The target is a bacterial DUF924 domain-containing protein.

Target sequence: MNNTIEAILTFWFGELDEHGYAAEERNKLWFQGGAATDAAIRTQFGAVHKQAQQGELDHWAGQPRGRLALIIVLDQFSRNIFRGSGAAFSGDSKALELCQEGLRLQHDLQLAPSEQVFFYLPLEHSENLADQKRCVELYTKLRDAAPPAYRKRAQSNLDYAVKHQEIIEQFGRFPHRNKALGRTSTEQEQRYLETATTFGQ

Starting nanobody, numbered sequentially like the target: QVQLVESGGGLVQAGDSLRLSCAASGRTYYIDAMGWFRQAPGKERERVASINLDSGSTDYADSVKGRFTISRDNAKRTLYLQMNTLKPEDTAVYYCAAKDFFLDIYWGQGTQVTVSS

The predicted pose of the binder on its target:
């Protein structure tokens, strides 16, 4: 149990510095993606991901680090494993529940700042406006508490949370997911998506 | 923040080939389309070619169909434009562009392509 949890967290964060921040190069792993990263996750953690989806690892959530690992597997590794498919979002509901329960238990407060970013990320992926507002609030606190060296990084995370909230304020859902989820776009969403296709003309 | 850096421009003769590259860095996870645009002196910027990063679907301006090919290398986060059978009217500053699903558009600095007769 602890070995697998720690393997996931070490893979995702590497060694945190004395302030609780992952090395800047981890942003490439997290936010650039790519076929090599997807293949590595599929190979190393595909079986763990399947167990997590089937509820076999739910007992991990009894500890802050185990809850975080489970969130990352369901929220992030699903996206790496099922890129391009609606299945990429299949873990989002469970990851959100783990995040919300973890907040009630204050498990996030026992984690380092870089770890908290991913603990809260299921809120950013939620199509519920209250969850979006909570995400912006939490990332604002992370930005405000960040040492100067890390404030630009924290501000970037907050900026993306605000962008996600703005989409949910406008549409009540993420229009870019409609095709993958088999949802019919509204006329307003179609215009939004067409603007994206034409590069804003 | 996303940053785009073009390379590969230069002076060539009509009929020659040239390959442009665009390296993307920063928070590229949300980028869902990329493309090449160009601007000749005294003209408006125009789309040359684009690619949807999810589907792989491509689109080309009529003036370059059959001569130019857009492609990408996800491992290196690099976009390419292979330009064959170049003509003097292809002379322009060529810009790499990327779009995220928030509709933000990121532009490179541009690279000059000059085709002499």
């Amino acid at each position: 149990m602890n070995n697998t949890i720690e393997a996931i967290l070490t893979f995702w964060f590497g060694e945190l510095d004395e302030h609780g921040y992952a090395a800047e190069e981890r942003n490439k792993l997290w936010f650039q993606g790519g076929a090599a990263t997807d293949a590595a996750i599929r190979t190393q953690f595909g079986a763990v991901h399947k167990q997590a989806q089937q509820g076999e690892l739910d007992h991990w959530a009894g500890q802050p680090r185990g809850r975080l690992a489970l969130i990352i597997v369901l929220d992030q590794f699903s996206r790496n494993i099922f890129r391009g498919s609606g299945a990429a979002f299949s873990g989002d509901s469970k990851a959100l529940e783990l995040c919300q329960e973890g907040l009630r238990l204050q498990h996030d407060l026992q984690l380092a700042p870089s770890e908290q970013v991913f603990f809260y990320l299921p809120l950013e992926h939620s199509e519920n406006l209250a969850d979006q507002k909570r995400c912006v609030e939490l990332y604002t606190k992370l930005r405000d508490a960040a040492p100067p060296a890390y404030r630009k990084r924290a501000q970037s995370n907050l900026d993306y949370a605000v962008k996600h909230q703005e989409i949910i304020e406008q549409f009540g859902r993420f229009p870019h997911r409609n095709k993958a989820l088999g949802r019919t776009s509204t006329e307003q969403e179609q215009r939004y998506l067409e603007t994206a296709t034409t590069f804003g003309q | 923040q996303v940053q785009l850096v073009e390379s590969g421009g230069g002076l060539v003769q009509a009929g020659d080939s040239l390959r442009l590259s665009c390296a993307a860095s920063g928070r590229t996870y949300y980028i869902d389309a990329m493309g090449w645009f160009r601007q000749a002196p005294g003209k408006e910027r125009e789309r040359v070619a684009s690619i949807n990063l999810d589907s792989g679907s491509t689109d080309y301006a009529d003036s370059v169909k059959g001569r130019f090919t857009i492609s990408r290398d996800n491992a290196k986060r690099t976009l390419y434009l292979q330009m064959n059978t170049l003509k003097p009217e292809d002379t322009a500053v060529y810009y790499c562009a990327a779009k995220d699903f928030f509709l933000d558009i990121y532009w490179g600095q541009g690279t000059q392509v000059t085709v002499s007769s």

All structures and outcomes here are computational predictions, not measurements.

Does the nanobody's Tyr29Ala/Tyr30Lys/Gly35Asn substitution in CDR1 leave predicted binding intact?

Result: No, it severely impairs it. In the starting design, Tyr29 rests against target Phe31 and forms a backbone hydrogen bond with it, Tyr30 lies against target Tyr160 and His164, and Gly35 grazes target Phe199. The candidate cannot be placed reliably on the target. Losing both aromatic rings may be responsible, but the substitutions are not tested separately.

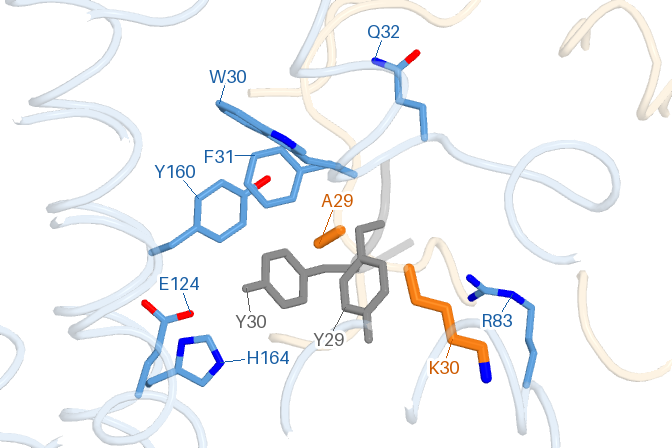
Tyr29Ala/Tyr30Lys near target Phe31, Tyr160 and His164, with old side chains gray, new ones orange and target residues blue. Only one of the repeated predictions is pictured each time, with dashes for its possible hydrogen bonds; a bond that most other predictions lack is treated as absent in the text.

Does the Arg27Met/Ala97Phe/Lys99Asp candidate lose predicted affinity?

Result: Yes, a great deal. Arg27 in CDR1 packs against target Phe31 and Tyr160 and hydrogen-bonds to Ser156 and Asn157, while Ala97 and Lys99 in CDR3 both meet target Phe199. No dependable binding pose emerges. Methionine cannot reproduce arginine's hydrogen bonds, and extra bulk or negative charge may sit poorly beside Phe199.

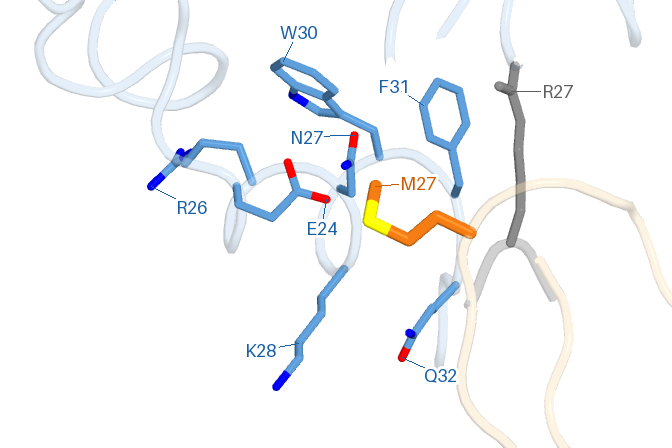
Arg27Met overlaid on the earlier pose, near target Trp30, Phe31 and Gln32.

How does predicted affinity change with Gly26Asp/Tyr30Phe/Ala98Thr?

Result: It falls sharply. The backbone of Gly26 in CDR1 hydrogen-bonds to target Gln32, and Ala98 in CDR3 just brushes target Phe199. The model finds no convincing arrangement for the candidate. Glycine's flexibility or the Tyr30 hydroxyl could matter, though neither is isolated. The starting design remains the current lead.

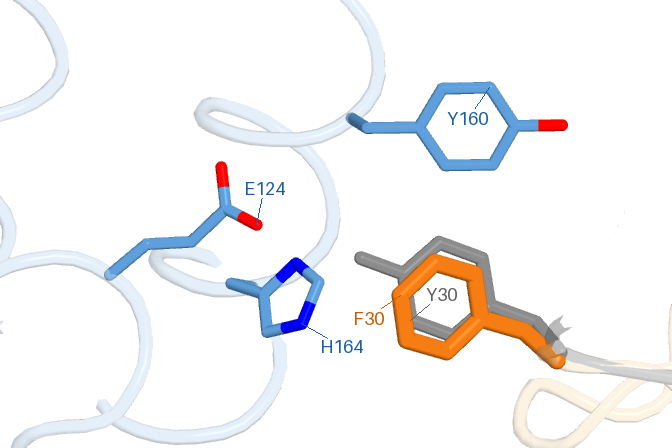
Tyr30Phe overlaid on the earlier pose, near target Glu124, Tyr160 and His164.

Does Tyr29Gln/Ile31Val/Ile105Thr tend to improve or spoil modelled binding?

Result: It improves it, and this candidate becomes the current lead. Gln29 keeps tyrosine's packing and backbone bond with target Phe31, so a ring is not required here. Thr105 in CDR3 meets target Phe199 as isoleucine does, and binder position 31 makes no lasting contact either way. Binder Ala33 gains contact with target Thr197, but such similar contacts leave the source of the gain unclear.

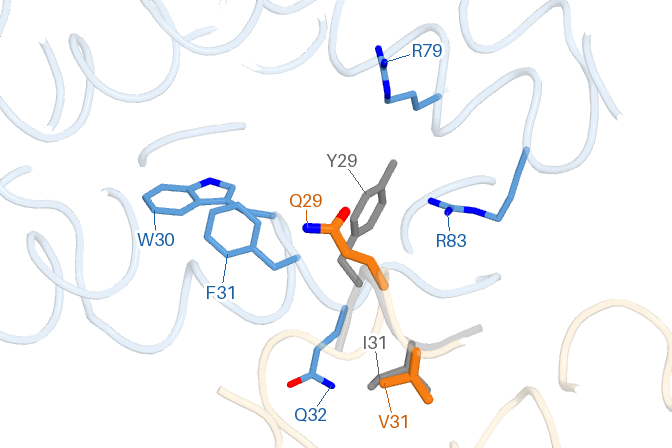
Tyr29Gln/Ile31Val near target Trp30, Phe31 and Gln32.

Is the CDR3 candidate Ala97Ser/Asp100Leu/Phe101Pro predicted to bind better than the current lead, worse, or the same?

Result: Much worse. In the lead, Ala97 touches target Phe199 and Asp100 skims target Ala196, while Phe101 rests on target His176 and hydrogen-bonds through its backbone to Tyr192. The candidate's placement is uncertain. Proline, which lacks a backbone NH and restricts the loop's shape, is a plausible but unproven cause.

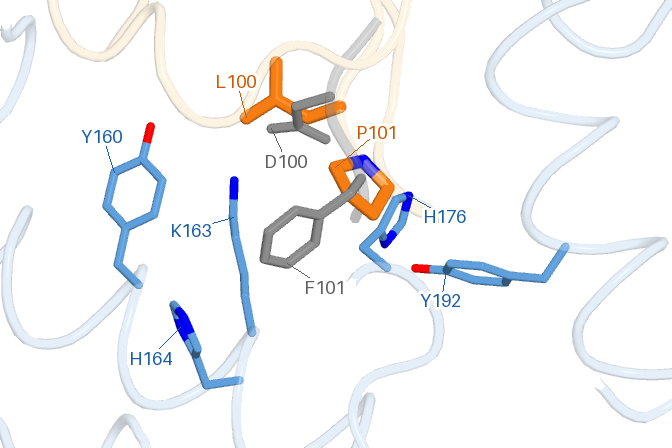
Asp100Leu/Phe101Pro overlaid on the earlier pose, near target His164, His176 and Tyr192.

Does predicted binding survive Tyr30Phe/Phe102Tyr/Leu103Phe?

Result: No, it deteriorates badly. In CDR3, Phe102 nestles among target Tyr160, Lys163, His164 and Ile167, and Leu103 lies against target Tyr192, Thr195 and Ala196. These conservative substitutions yield no trustworthy pose. Both candidates carrying Tyr30Phe fare poorly, which casts suspicion on the missing hydroxyl without establishing its role.

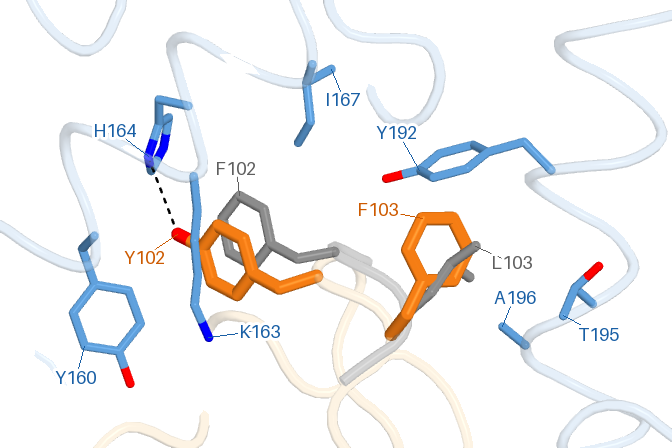
Phe102Tyr/Leu103Phe near target Tyr160, His164, Ile167 and Tyr192.

Does Gln29Ile in CDR1 cost any predicted affinity?

Result: Yes, the loss is large. Gln29 packs against target Phe31 and pairs with its backbone, whereas the isoleucine candidate has no reliable pose. Unlike tyrosine and glutamine, isoleucine branches right beside the backbone, which may disturb that pairing.

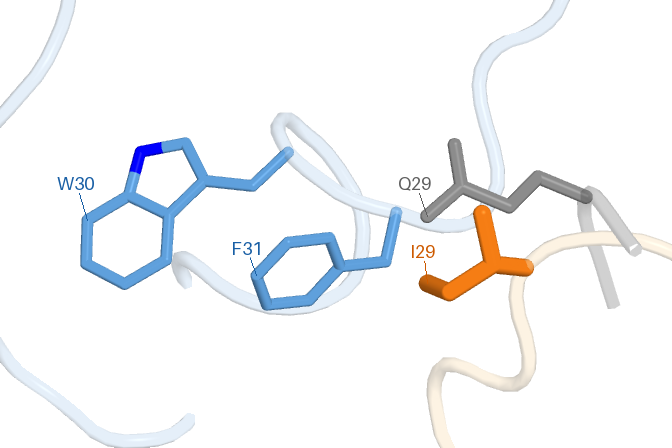
Gln29Ile overlaid on the earlier pose, near target Trp30 and Phe31.

What happens to predicted affinity with Asp32Ala in CDR1?

Result: It rises, making this the current lead. Binder Asp32 touches and hydrogen-bonds to target His176, while alanine only brushes target Ala196 and Thr197. Phe101 gains contact with target Leu193, and Thr105 loses its contact with target Phe199. Burying a carboxylate may cost more than its hydrogen bond repays, so a small neutral residue could fit better.

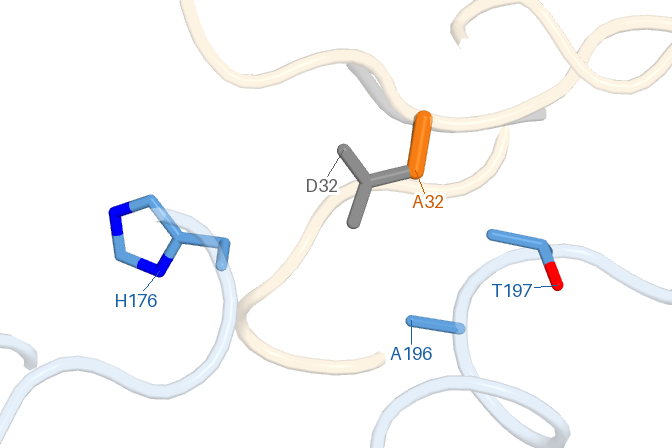
Asp32Ala near target His176, Ala196 and Thr197.

Does Phe102Gln help or harm modelled binding?

Result: It harms it greatly, and no credible pose is found. This lone substitution removes the CDR3 ring from among target Tyr160, Lys163, His164 and Ile167. A flexible, polar amide probably cannot replace its broad nonpolar surface.

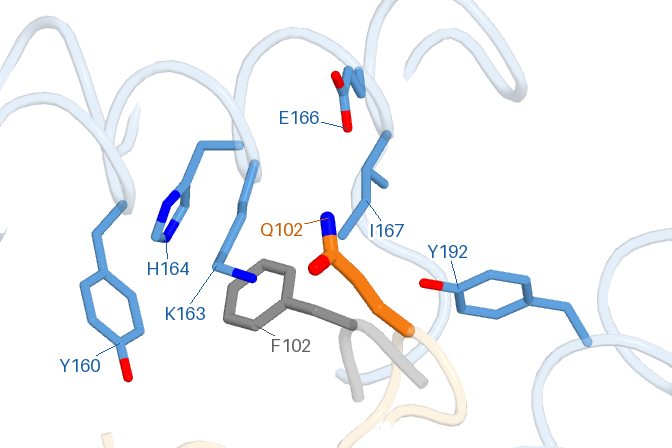
Phe102Gln overlaid on the earlier pose, near target Tyr160, Lys163, His164 and Ile167.

How does Arg27Met/Ala32Tyr/Lys99Tyr compare with the current lead in predicted binding?

Result: It is far worse. In the lead, Lys99 lies along target Ala196 and Phe199 and hydrogen-bonds to the backbone of Thr195 and Thr198, with binder Ala32 close by. The candidate cannot be positioned with confidence. Two tyrosines may crowd this region, although Arg27Met again removes hydrogen-bonding groups too.

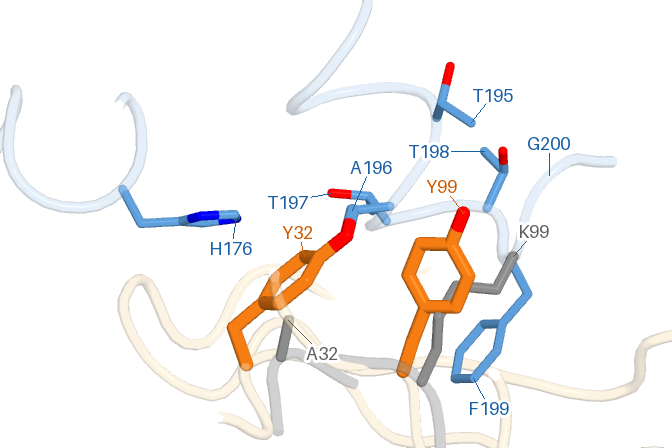
Ala32Tyr/Lys99Tyr near target His176, Ala196, Thr197 and Phe199.

Is predicted binding preserved with Val31Ile/Asp54Leu/Asp59Arg?

Result: Yes, and it improves, so this candidate becomes the current lead. In CDR2, Asp54's salt bridge with target Lys179 gives way to leucine packing and a backbone hydrogen bond with the same residue. Arg59 grazes target Thr198 and Gln201, where aspartate has no steady contact, and the restored CDR1 Ile31 still has none.

Elsewhere, framework Arg47 reaches target Gln201, Asn52 hydrogen-bonds to target Thr197, and Lys99 trades its hydrogen bonds for packing on target Thr195. Leucine may suit the hydrocarbon stem of Lys179, but credit belongs to the combination.

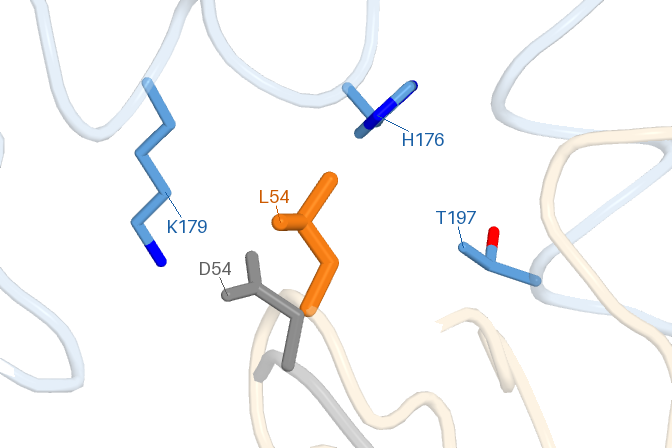
Asp54Leu near target His176, Lys179 and Thr197.

Does the Asn52Gln/Leu54Ile/Phe101Val candidate give up predicted affinity?

Result: Yes, it does. In CDR2, Gln52 still touches target Thr197 but lacks asparagine's hydrogen bond, and Ile54 loses hold of target Lys179. Val101 keeps the contacts with target His176 and Tyr192 but not Leu193. Binder Ala32 also slips off target Thr197, while Lys99 regains a hydrogen bond to target Thr195. Side-chain length and shape seem to matter, though the effects cannot be separated.

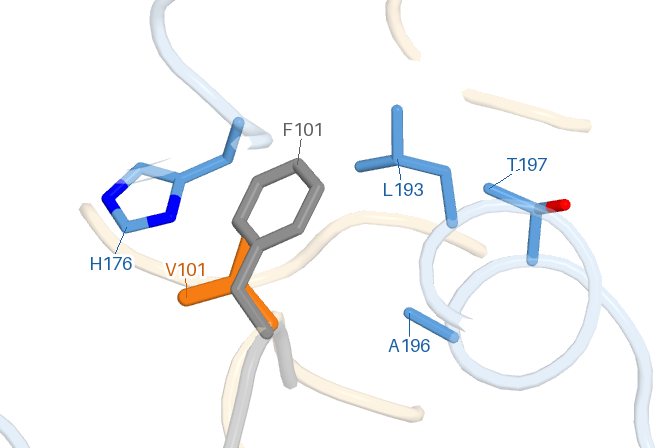
Phe101Val near target His176, Leu193 and Ala196.

How does predicted affinity respond to Lys99Val in CDR3?

Result: It falls. Valine still meets target Ala196 and Phe199 but no longer reaches Thr195. Binder Ala32 and Asn52 lose their packing and hydrogen bond, respectively, with target Thr197, and Leu54 loses its hydrogen bond to target Lys179. Lysine's long, slender chain may hold this stretch of target in place for its neighbours.

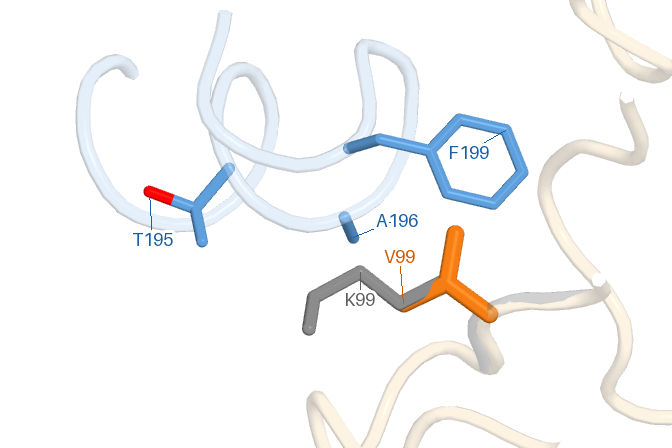
Lys99Val near target Thr195, Ala196 and Phe199.

Is Phe102Arg expected to strengthen or weaken binding?

Result: It is expected to weaken it greatly. Arginine forms a salt bridge with target Glu166 and still touches Lys163 and Ile167, but abandons Tyr160 and His164. Binder Ala32 loses contact with target Thr197, as does Phe101 with target Leu193. As with glutamine, a polar group appears to be a poor exchange for the ring.

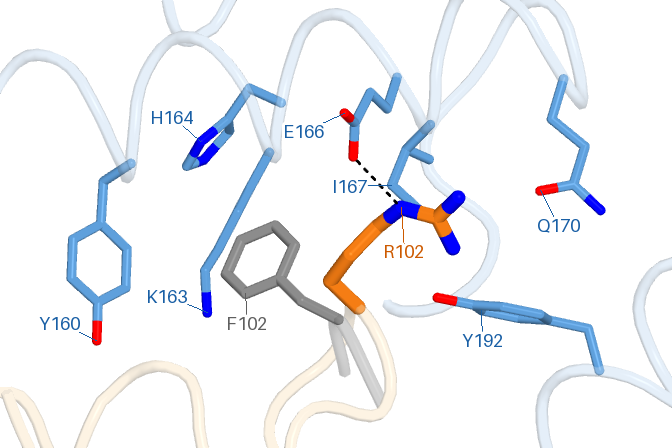
Phe102Arg near target Tyr160, His164, Glu166 and Ile167.

Is Ser55Trp in CDR2 better than the current lead for predicted binding, worse, or the same?

Result: About the same, so the lead keeps Ser55. Tryptophan packs against target Lys179, which serine only skims. Meanwhile Lys99 swaps its packing on target Thr195 for hydrogen bonds to the backbone of Thr195 and Thr198, and Thr105 loses contact with target Phe199. These changes may offset one another.

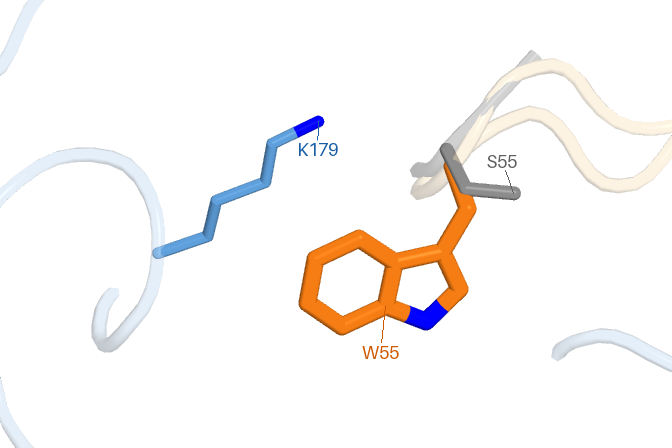
Ser55Trp beside target Lys179.

Does Thr28Ser/Asn52Gly/Leu103Phe leave modelled binding intact?

Result: No, it impairs it. Ser28 in CDR1 loosens threonine's contact with target Gln32, and Gly52 loses the hydrogen bond and most contact with target Thr197. Phe103 meets the same target residues as leucine. Lys99 and Thr105 shift as they do with Ser55Trp, and Phe101 leaves target Leu193. The shortened side chains are plausible causes, but Phe103 cannot be excluded.

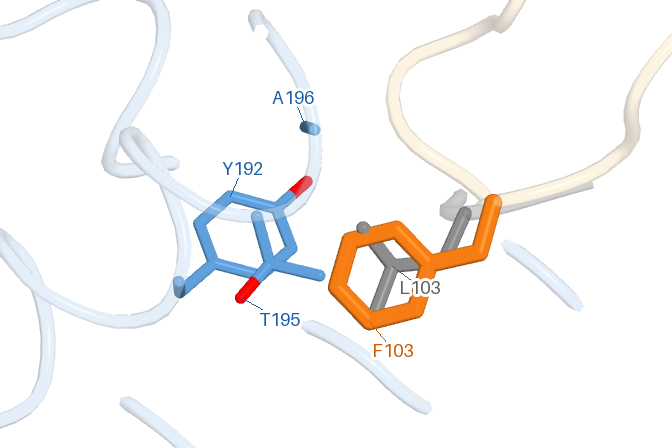
Leu103Phe near target Tyr192, Thr195 and Ala196.

Does Asp104Glu in CDR3 reduce predicted affinity?

Result: No, it is essentially preserved, and the lead keeps Asp104. Aspartate forms a salt bridge with target Lys163, which the longer glutamate hardly contacts. That bridge therefore seems to contribute little.

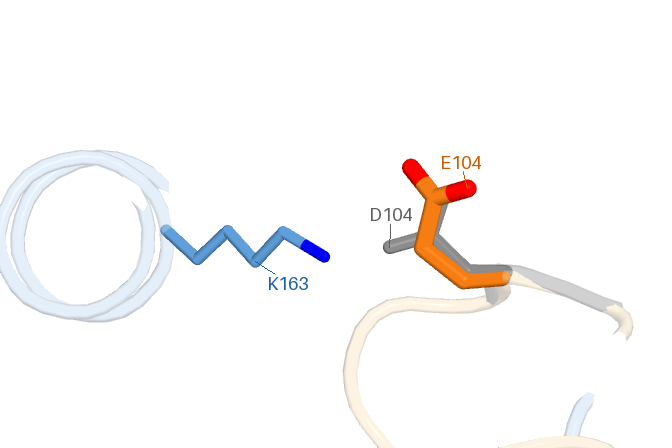
Asp104Glu beside target Lys163.

The best design is the current lead, which carries Tyr29Gln/Asp32Ala/Asp54Leu/Asp59Arg/Ile105Thr. It is predicted to bind far better than the starting nanobody, with a confidently modelled interface.

Final sequence: QVQLVESGGGLVQAGDSLRLSCAASGRTQYIAAMGWFRQAPGKERERVASINLLSGSTRYADSVKGRFTISRDNAKRTLYLQMNTLKPEDTAVYYCAAKDFFLDTYWGQGTQVTVSS

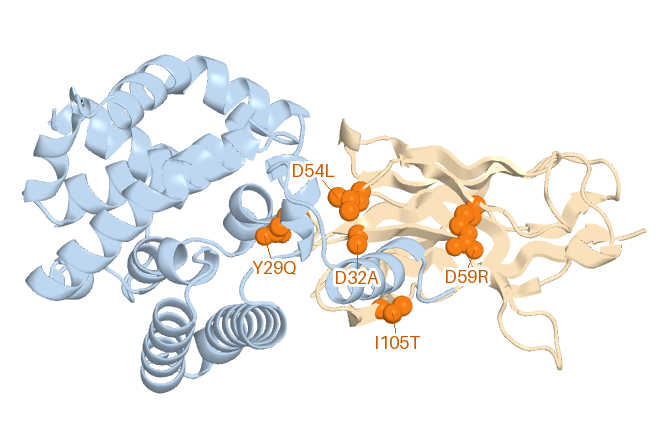
The final complex, with the target pale blue, the binder pale orange and side chains that differ from the start as orange spheres.

Against this target, the predictions favor phenylalanine at binder position 102, seated among target Tyr160, Lys163, His164 and Ile167. They also favor a long lysine at 99 along target Thr195, Ala196 and Phe199, a small neutral residue at 32, and a residue at 29, such as glutamine or tyrosine, that preserves backbone pairing with target Phe31.

Evidence from combined substitutions supports keeping Arg27 and Tyr30 against target Tyr160, with their hydrogen bonds to target Asn157 and His164, respectively. It likewise supports Asn52 at target Thr197, Leu54 at target Lys179, and hydrophobic Phe101 and Leu103 along the target helix bearing Tyr192. Target Phe199 is enclosed by binder Ala33, Phe37, Ser50, Ala97, Lys99 and Thr105, a cluster probably best preserved.

The predictions argue against polar replacements at binder position 102 and against the β-branched residues tried at 29 and 99, while positions 55 and 104 tolerate the substitutions tested. Throughout, they tend to reward close fit more than salt bridges.